Tuning an antibody against the UvrC GIY-YIG domain

The target is the GIY-YIG domain of UvrABC system protein C from Deinococcus geothermalis: ASPGVYIFRRGGTPIYIGKAVNLRSRVAQHFKAGGKSGKFTALADSLDFITTRNEVEALILEANLIKQHRPHYNV

The starting binder is an antibody Fv: VH: QVQLVQSGAEVKKPGASVKVSCKASGYTFTSYRLNWMRQAPGQGLEWMGWIVPKFDVAKYADKFQGRVTFTLDTSISTAYMELSRLRSDDTAVYYCAREPLLPTRVVDYWGQGTLVTVSS VL: DVVMTQSPLSLPVTLGQPASISCRSSQSLVDSSGDTYLHWYLQKPGQSPQLLIYKVSNRFSGVPDRFSGSGSGTDFTLKISRVEAEDVGVYYCMQNLRAPITFGQGTKLEIK

The site spans helical residues L23, R24, V27, F31 and T41 to L43, strand residues Y6, I7, R9, R10, T13 and D45 to I50, and loop residues S2, G11, G12 and A44. It offers hydrophobic side chains, charges of both signs and backbone groups that can form hydrogen bonds.

Target residues carry no prefix, while binder residues carry H: for the heavy chain or L: for the light chain, numbered sequentially along each chain. All structures and binding effects here come from computation, not experiment. Each design is built on the best one so far, the incumbent, and compared with it. The first incumbent is the starting antibody, which has no reliably predicted placement on the target.

1. Q: What happens when L:A99R puts a long, positive side chain into CDR-L3? A: Predicted affinity decreases. Arginine brings much more bulk than alanine as well as a charge, but neither version has a dependable pose, so the loss cannot be traced to a contact. The alanine stays.

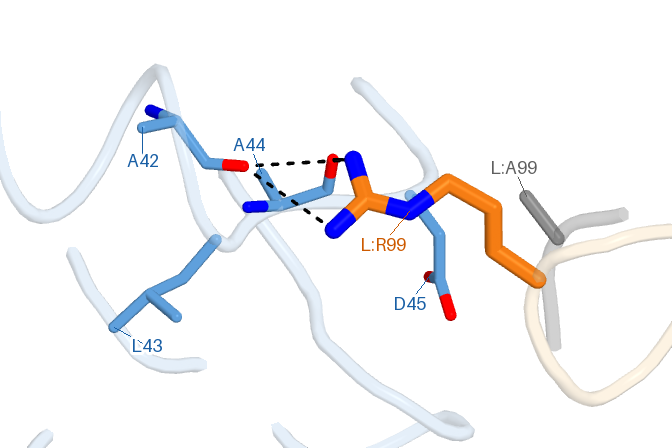
L:A99R is shown near target A42, L43, A44 and D45, with the old side chain gray, the new one orange and the target's residues blue. Dashes in these pictures mark polar contacts in a single prediction; a bond that most other predictions lack is treated as absent in the text.

2. Q: How does the design fare with H:V57G, which removes a side chain from CDR-H2? A: It ranks lower than the incumbent. Glycine gives up valine's hydrophobic surface and makes a loop more flexible. Either could matter, though the binding geometry is too uncertain to say.

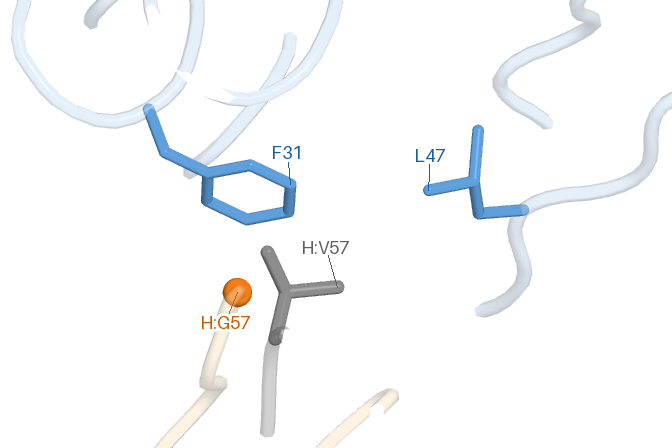
H:V57G is shown beside target F31 and L47.

3. Q: What does H:F55W, a larger aromatic ring system in CDR-H2, do? A: This design scores below the incumbent. Tryptophan keeps the aromatic character while adding width and a hydrogen-bond donor. With no settled placement before or after, contacts offer no explanation, and phenylalanine is retained.

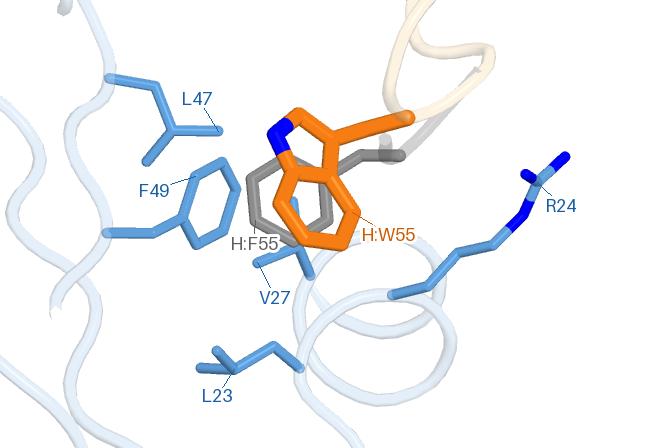
H:F55W is shown among target L23, R24, V27, L47 and F49.

4. Q: What follows from pairing H:V57Y in CDR-H2 with L:R98L in CDR-L3? A: The pair ranks lower. One substitution adds a large phenolic ring, and the other trades a positive charge for a hydrocarbon. The pose remains unresolved, and their separate effects are unknown.

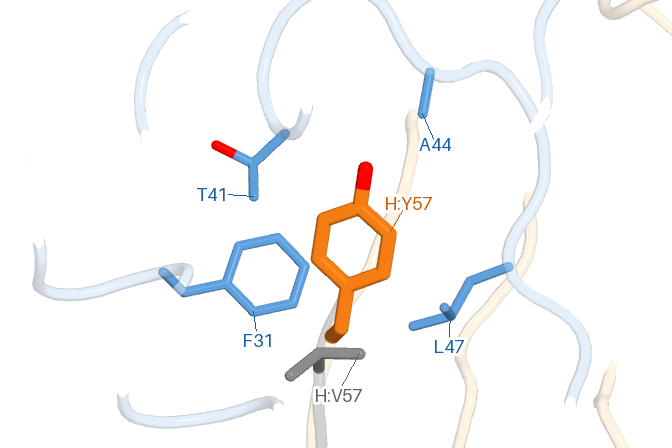
H:V57Y is shown with target F31, T41, A44 and L47.

5. Q: Suppose H:K59N shortens a CDR-H2 lysine to a neutral amide: which way does the prediction move? A: Predicted affinity decreases. Asparagine can still form hydrogen bonds but lacks lysine's reach and charge. Neither model is firm enough to show which property counts.

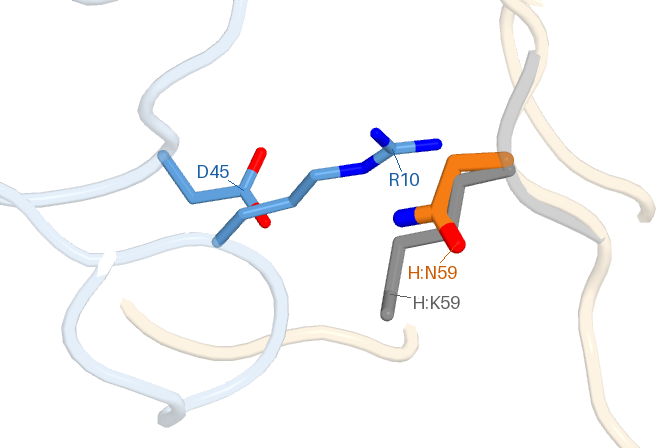
H:K59N is shown near target R10 and D45, with the old binder laid onto the new pose.

6. Q: How does H:D56W, exchanging a small acid for a bulky aromatic in CDR-H2, compare? A: It scores below the incumbent. The antibody still has no clear position on the target, so there is no contact to blame. Aspartate remains.

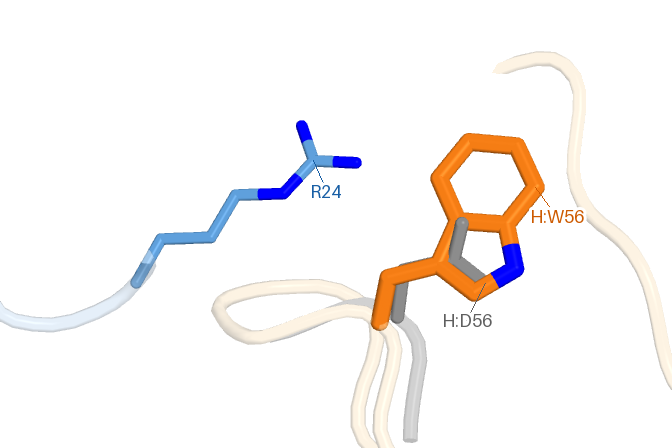
H:D56W is shown beside target R24.

7. Q: What is the effect of making H:V52I and H:F55P together in CDR-H2? A: The design ranks lower. Isoleucine adds a carbon, while proline removes an aromatic ring and constrains the backbone. The second is the more drastic chemistry, but a paired change without a trustworthy pose cannot identify the cause.

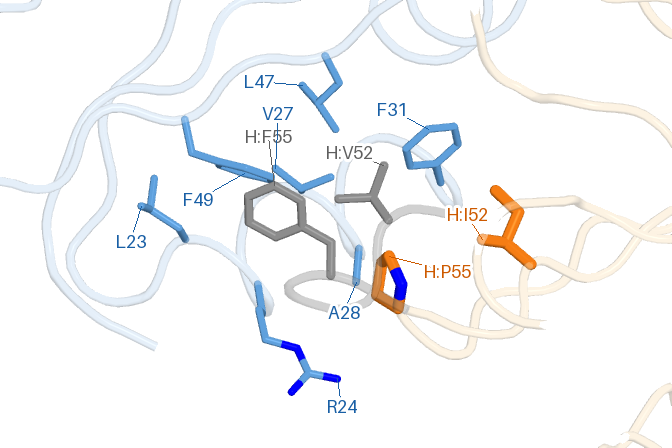
H:F55P and H:V52I are shown with target L23, R24, V27, A28, F31, L47 and F49.

8. Q: Where does a design with H:V57L in CDR-H2 and L:L97N in CDR-L3 land? A: It scores below the incumbent. The heavy chain gains a longer hydrophobic side chain as the light chain swaps one for a polar amide. Placement is again uncertain, and neither substitution is kept.

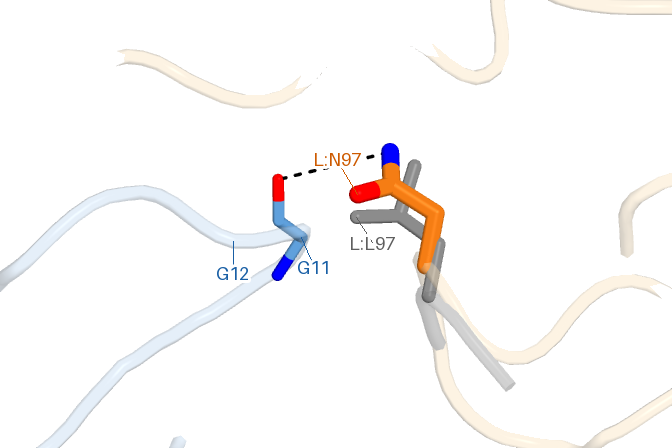
L:L97N is shown beside target G11 and G12.

9. Q: What if H:K59L makes the CDR-H2 lysine hydrophobic? A: Predicted affinity decreases. Both a polar and a nonpolar neutral replacement now trail lysine, which suggests that its charge or length is useful. No reliable contacts are available in this comparison to test that idea.

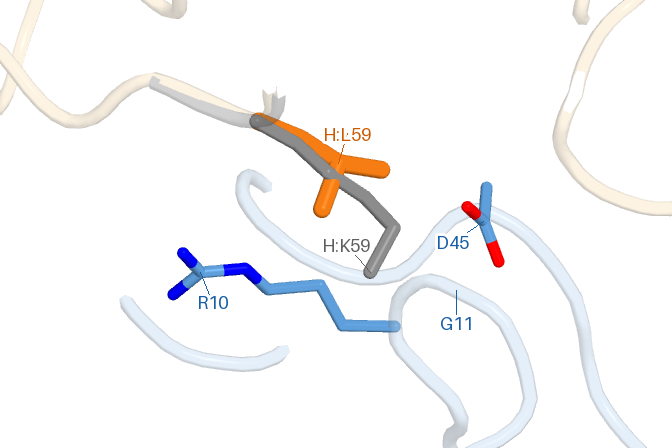
H:K59L is shown near target R10, G11 and D45, with the old binder laid onto the new pose.

10. Q: What happens when L:A99I puts a branched hydrophobic side chain into CDR-L3? A: Predicted affinity increases greatly, and this design becomes the incumbent. The antibody now takes a well-defined pose, in which L:I99 rests against target D45 and hydrogen-bonds to it through its own backbone. Alanine has the same backbone groups, so that bond alone does not explain the gain. A plausible inference is that the branched side chain shapes the loop or fills space near D45 in a way that neither small alanine nor long, charged arginine does.

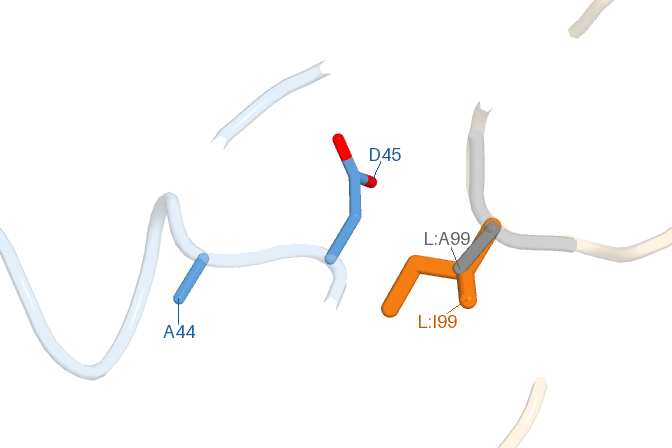
L:A99I is shown beside target A44 and D45.

11. Q: With L:I99 in place, how does H:K54L in CDR-H2 combine with L:R98H in CDR-L3? A: The design ranks far lower and is set aside. In the incumbent, H:K54 lies against target F49, while L:R98 touches R10, G11 and D45 and forms a salt bridge with D45. The variant no longer has a dependable pose. Histidine is shorter than arginine and mostly neutral, so losing the salt bridge may outweigh any relief from repulsion by the positive R10. The heavy-chain substitution could also contribute.

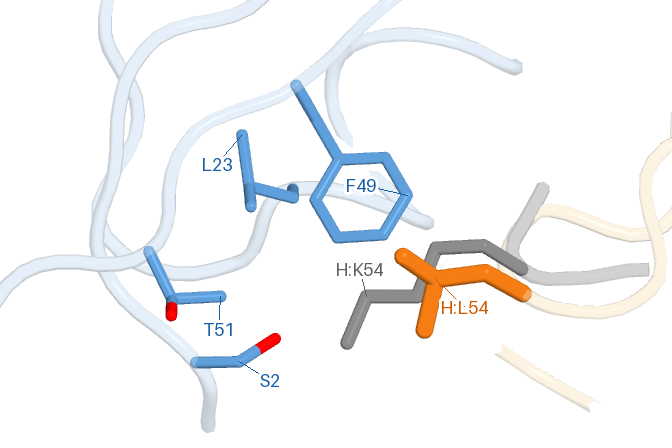
H:K54L is shown near target S2, L23, F49 and T51, with the variant laid onto the earlier design's pose.

12. Q: What do H:K54F and H:V57I, both in CDR-H2, do together? A: Predicted affinity increases, and both are carried forward. Where H:K54 meets only F49, H:F54 also lies against L23 and R24, and its backbone hydrogen-bonds to R24. H:I57 keeps valine's contact with F31 and extends to L47. Elsewhere, the salt bridge from H:D56 to R24, the contact of H:L102 with R9 and the hydrogen bond from H:R105 to S46 disappear. Fuller coverage of the target's hydrophobic patch seems to outweigh those losses, although the credit cannot be divided between the substitutions.

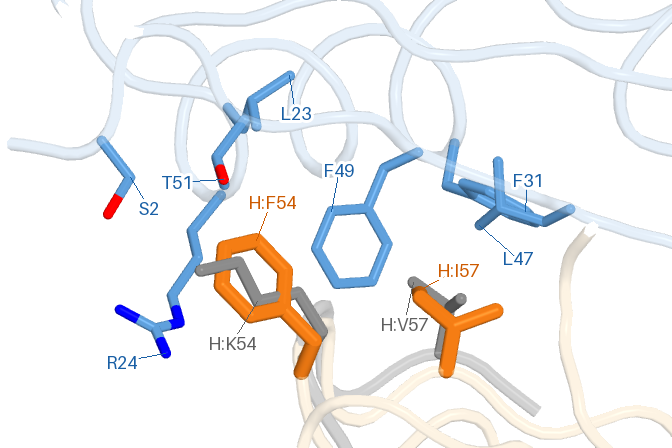
H:K54F and H:V57I are shown with target S2, L23, R24, F31, L47, F49 and T51.

13. Q: How does the design respond when H:P103S replaces a proline in CDR-H3? A: It scores above the incumbent and takes its place. Neither proline nor serine makes lasting contact with the target, but their neighbours change. The backbone of H:L102 gains a hydrogen bond to D48, and H:R105 recovers its bond to S46, while L:D31 loses contact with G12. Releasing proline's constraint may let the loop settle more closely along the target strand, an indirect effect.

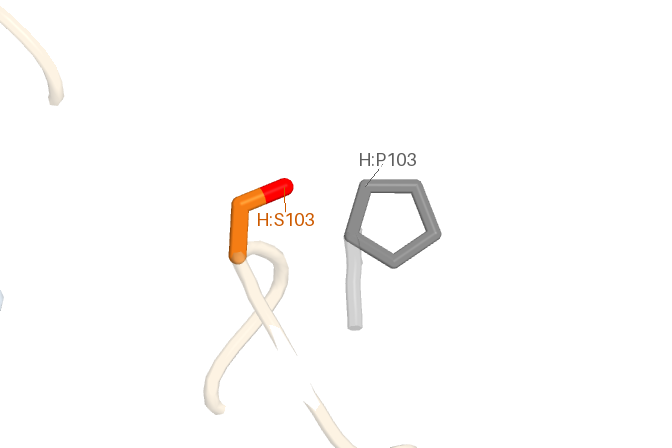
H:P103S is shown with no target residue close enough to be drawn.

14. Q: What comes of combining L:R98K with L:I99A in CDR-L3? A: Predicted affinity decreases. L:R98 lies against R10 and D45 and forms a salt bridge with D45, whereas lysine only grazes G11 and D45 despite carrying the same charge. Alanine still touches D45, as isoleucine does, and H:R105 now sits near the like-charged R9. The missing salt bridge is a reasonable suspect, but this design also undoes the earlier helpful substitution at L:99, so the cause stays ambiguous.

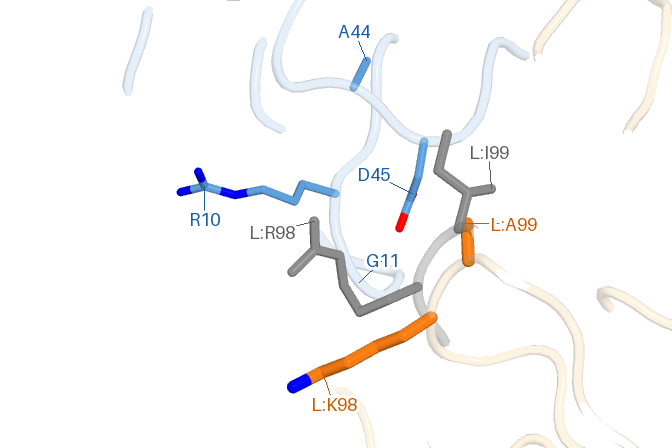
L:R98K and L:I99A are shown with target R10, G11, A44 and D45.

15. Q: What does H:W50T, a small polar residue in place of a CDR-H2 tryptophan, do? A: The design ranks lower. H:W50 lies across D45 and S46 and hydrogen-bonds to the backbone of D45. Threonine keeps no consistent contact, and H:I57 also loses its hold on L47. Threonine's hydroxyl can donate a hydrogen bond, but apparently cannot reach as far as the indole does.

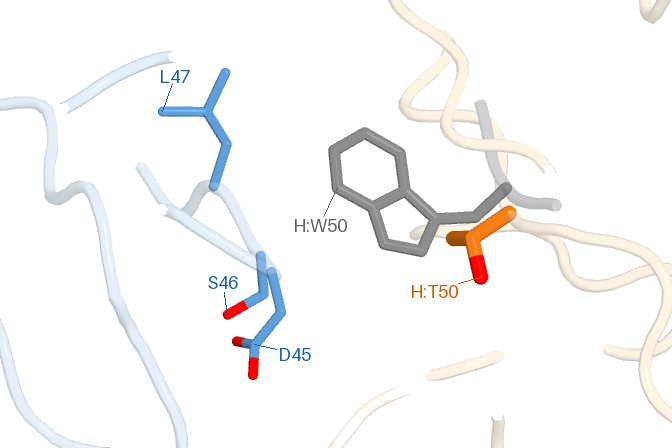
H:W50T is shown beside target D45, S46 and L47.

16. Q: How does L:L97Y, which brings an aromatic ring into CDR-L3, compare? A: Predicted affinity is essentially unchanged, so the incumbent stays. Tyrosine preserves leucine's contact with G11 and adds a hydrogen bond between the two backbones. L:D31 and L:Y37 also come against G12. These additions bring no clear benefit, and the contacts alone do not reveal why.

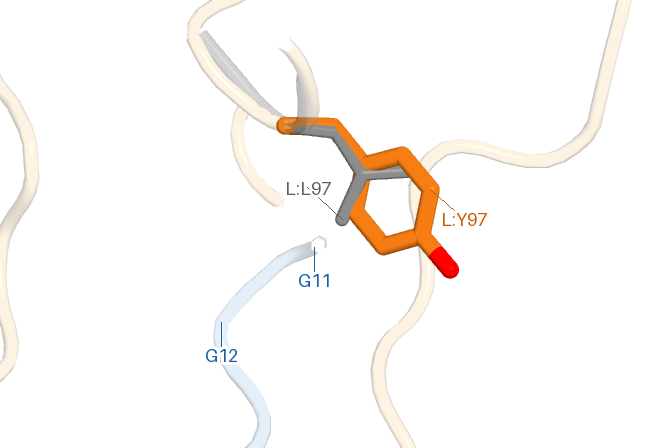
L:L97Y is shown beside target G11 and G12.

17. Q: What if H:W50L puts an aliphatic side chain at the tryptophan's position? A: This design scores far below the incumbent. Leucine only brushes D45, giving up the hydrogen bond to its backbone and the contact with S46. The losses spread: H:I57 leaves L47, H:K59 loses its bond to the backbone of T41, and H:R105 loses its bond to S46, although L:D31 gains contact with G12. Taken with the threonine result, this suggests that tryptophan's broad ring and donor group help hold the surrounding interface in position. The wider disruption may be why leucine costs more.

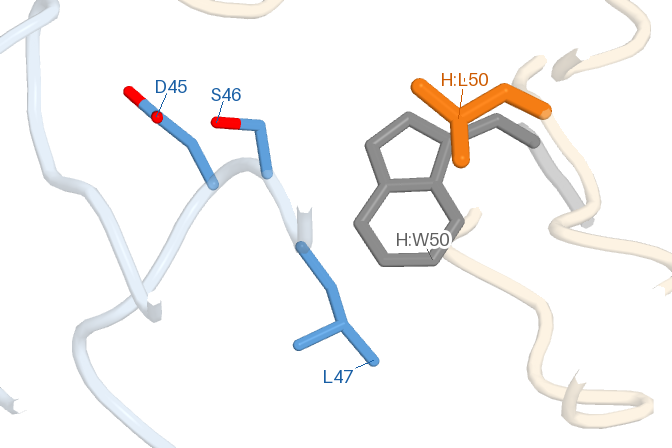
H:W50L is shown beside target D45, S46 and L47.

18. Q: Where does H:F54L, trading an aromatic ring for a branched chain in CDR-H2, leave the design? A: It ranks lower. Leucine still meets L23 and F49, but loses both the packing against R24 and the backbone hydrogen bond to it. New contacts from H:L101 to D48 and from L:D31 to G12 do not compensate. This lone substitution shows a predicted preference for phenylalanine over leucine, probably because the ring spans the patch as far as R24.

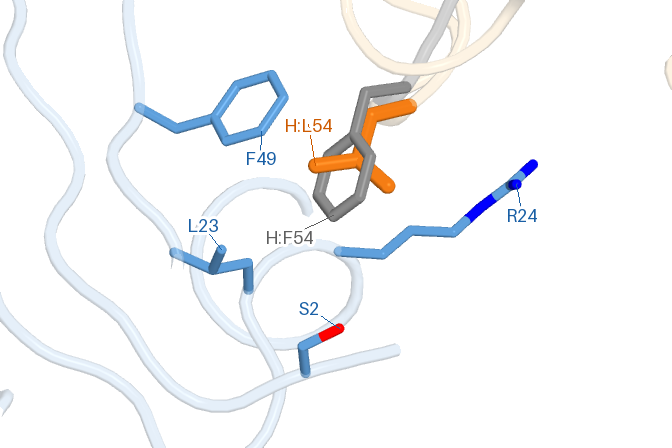
H:F54L is shown with target S2, L23, R24 and F49.

The best design overall is design 13, which carries L:A99I, H:K54F, H:V57I and H:P103S. It ranks far higher than the starting antibody, and its interface is predicted with confidence.

Its sequence is: VH: QVQLVQSGAEVKKPGASVKVSCKASGYTFTSYRLNWMRQAPGQGLEWMGWIVPFFDIAKYADKFQGRVTFTLDTSISTAYMELSRLRSDDTAVYYCAREPLLSTRVVDYWGQGTLVTVSS VL: DVVMTQSPLSLPVTLGQPASISCRSSQSLVDSSGDTYLHWYLQKPGQSPQLLIYKVSNRFSGVPDRFSGSGSGTDFTLKISRVEAEDVGVYYCMQNLRIPITFGQGTKLEIK

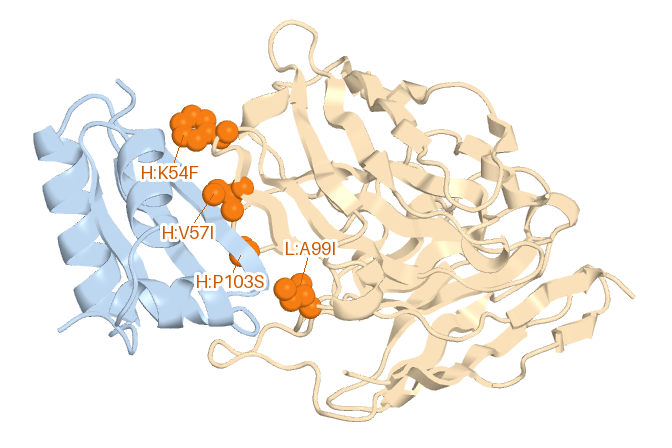
The whole final complex is shown with the target pale blue, the binder pale orange and the side chains that differ from the start as orange spheres.

The predictions favor a binder that covers the target's hydrophobic patch with CDR-H2. H:F54 lies against L23, R24 and F49, H:F55 shares those partners and adds V27 and L47, and H:I57 bridges F31 and L47. Bulk alone is not enough: in the starting antibody, tryptophan at either H:55 or H:56 lowers predicted affinity.

Along the strand from D45 to I50, the favored design combines packing with polar partners. Tryptophan at H:50 has the clearest support, since both replacements score below it. H:R105 and L:R98 form salt bridges with D45, and H:R33 pairs with D48 and bonds to the backbone of L47. H:L101 covers F49, H:L102 meets D48 and I50, and H:K59 reaches the backbone of nearby T41, A42 and A44. The roles of H:R33, H:L101, H:L102 and H:R105 rest on the modelled structure alone, as no design changes them.

In the loops, the predictions favor branched isoleucine at L:99, beside D45, and serine over proline at H:103, which has no steady contact of its own. They disfavor threonine or leucine at H:50, leucine at H:54, glycine at H:57, asparagine or leucine at H:59, and arginine at L:99. Replacing L:R98 also looks unfavorable, though that evidence comes only from paired substitutions.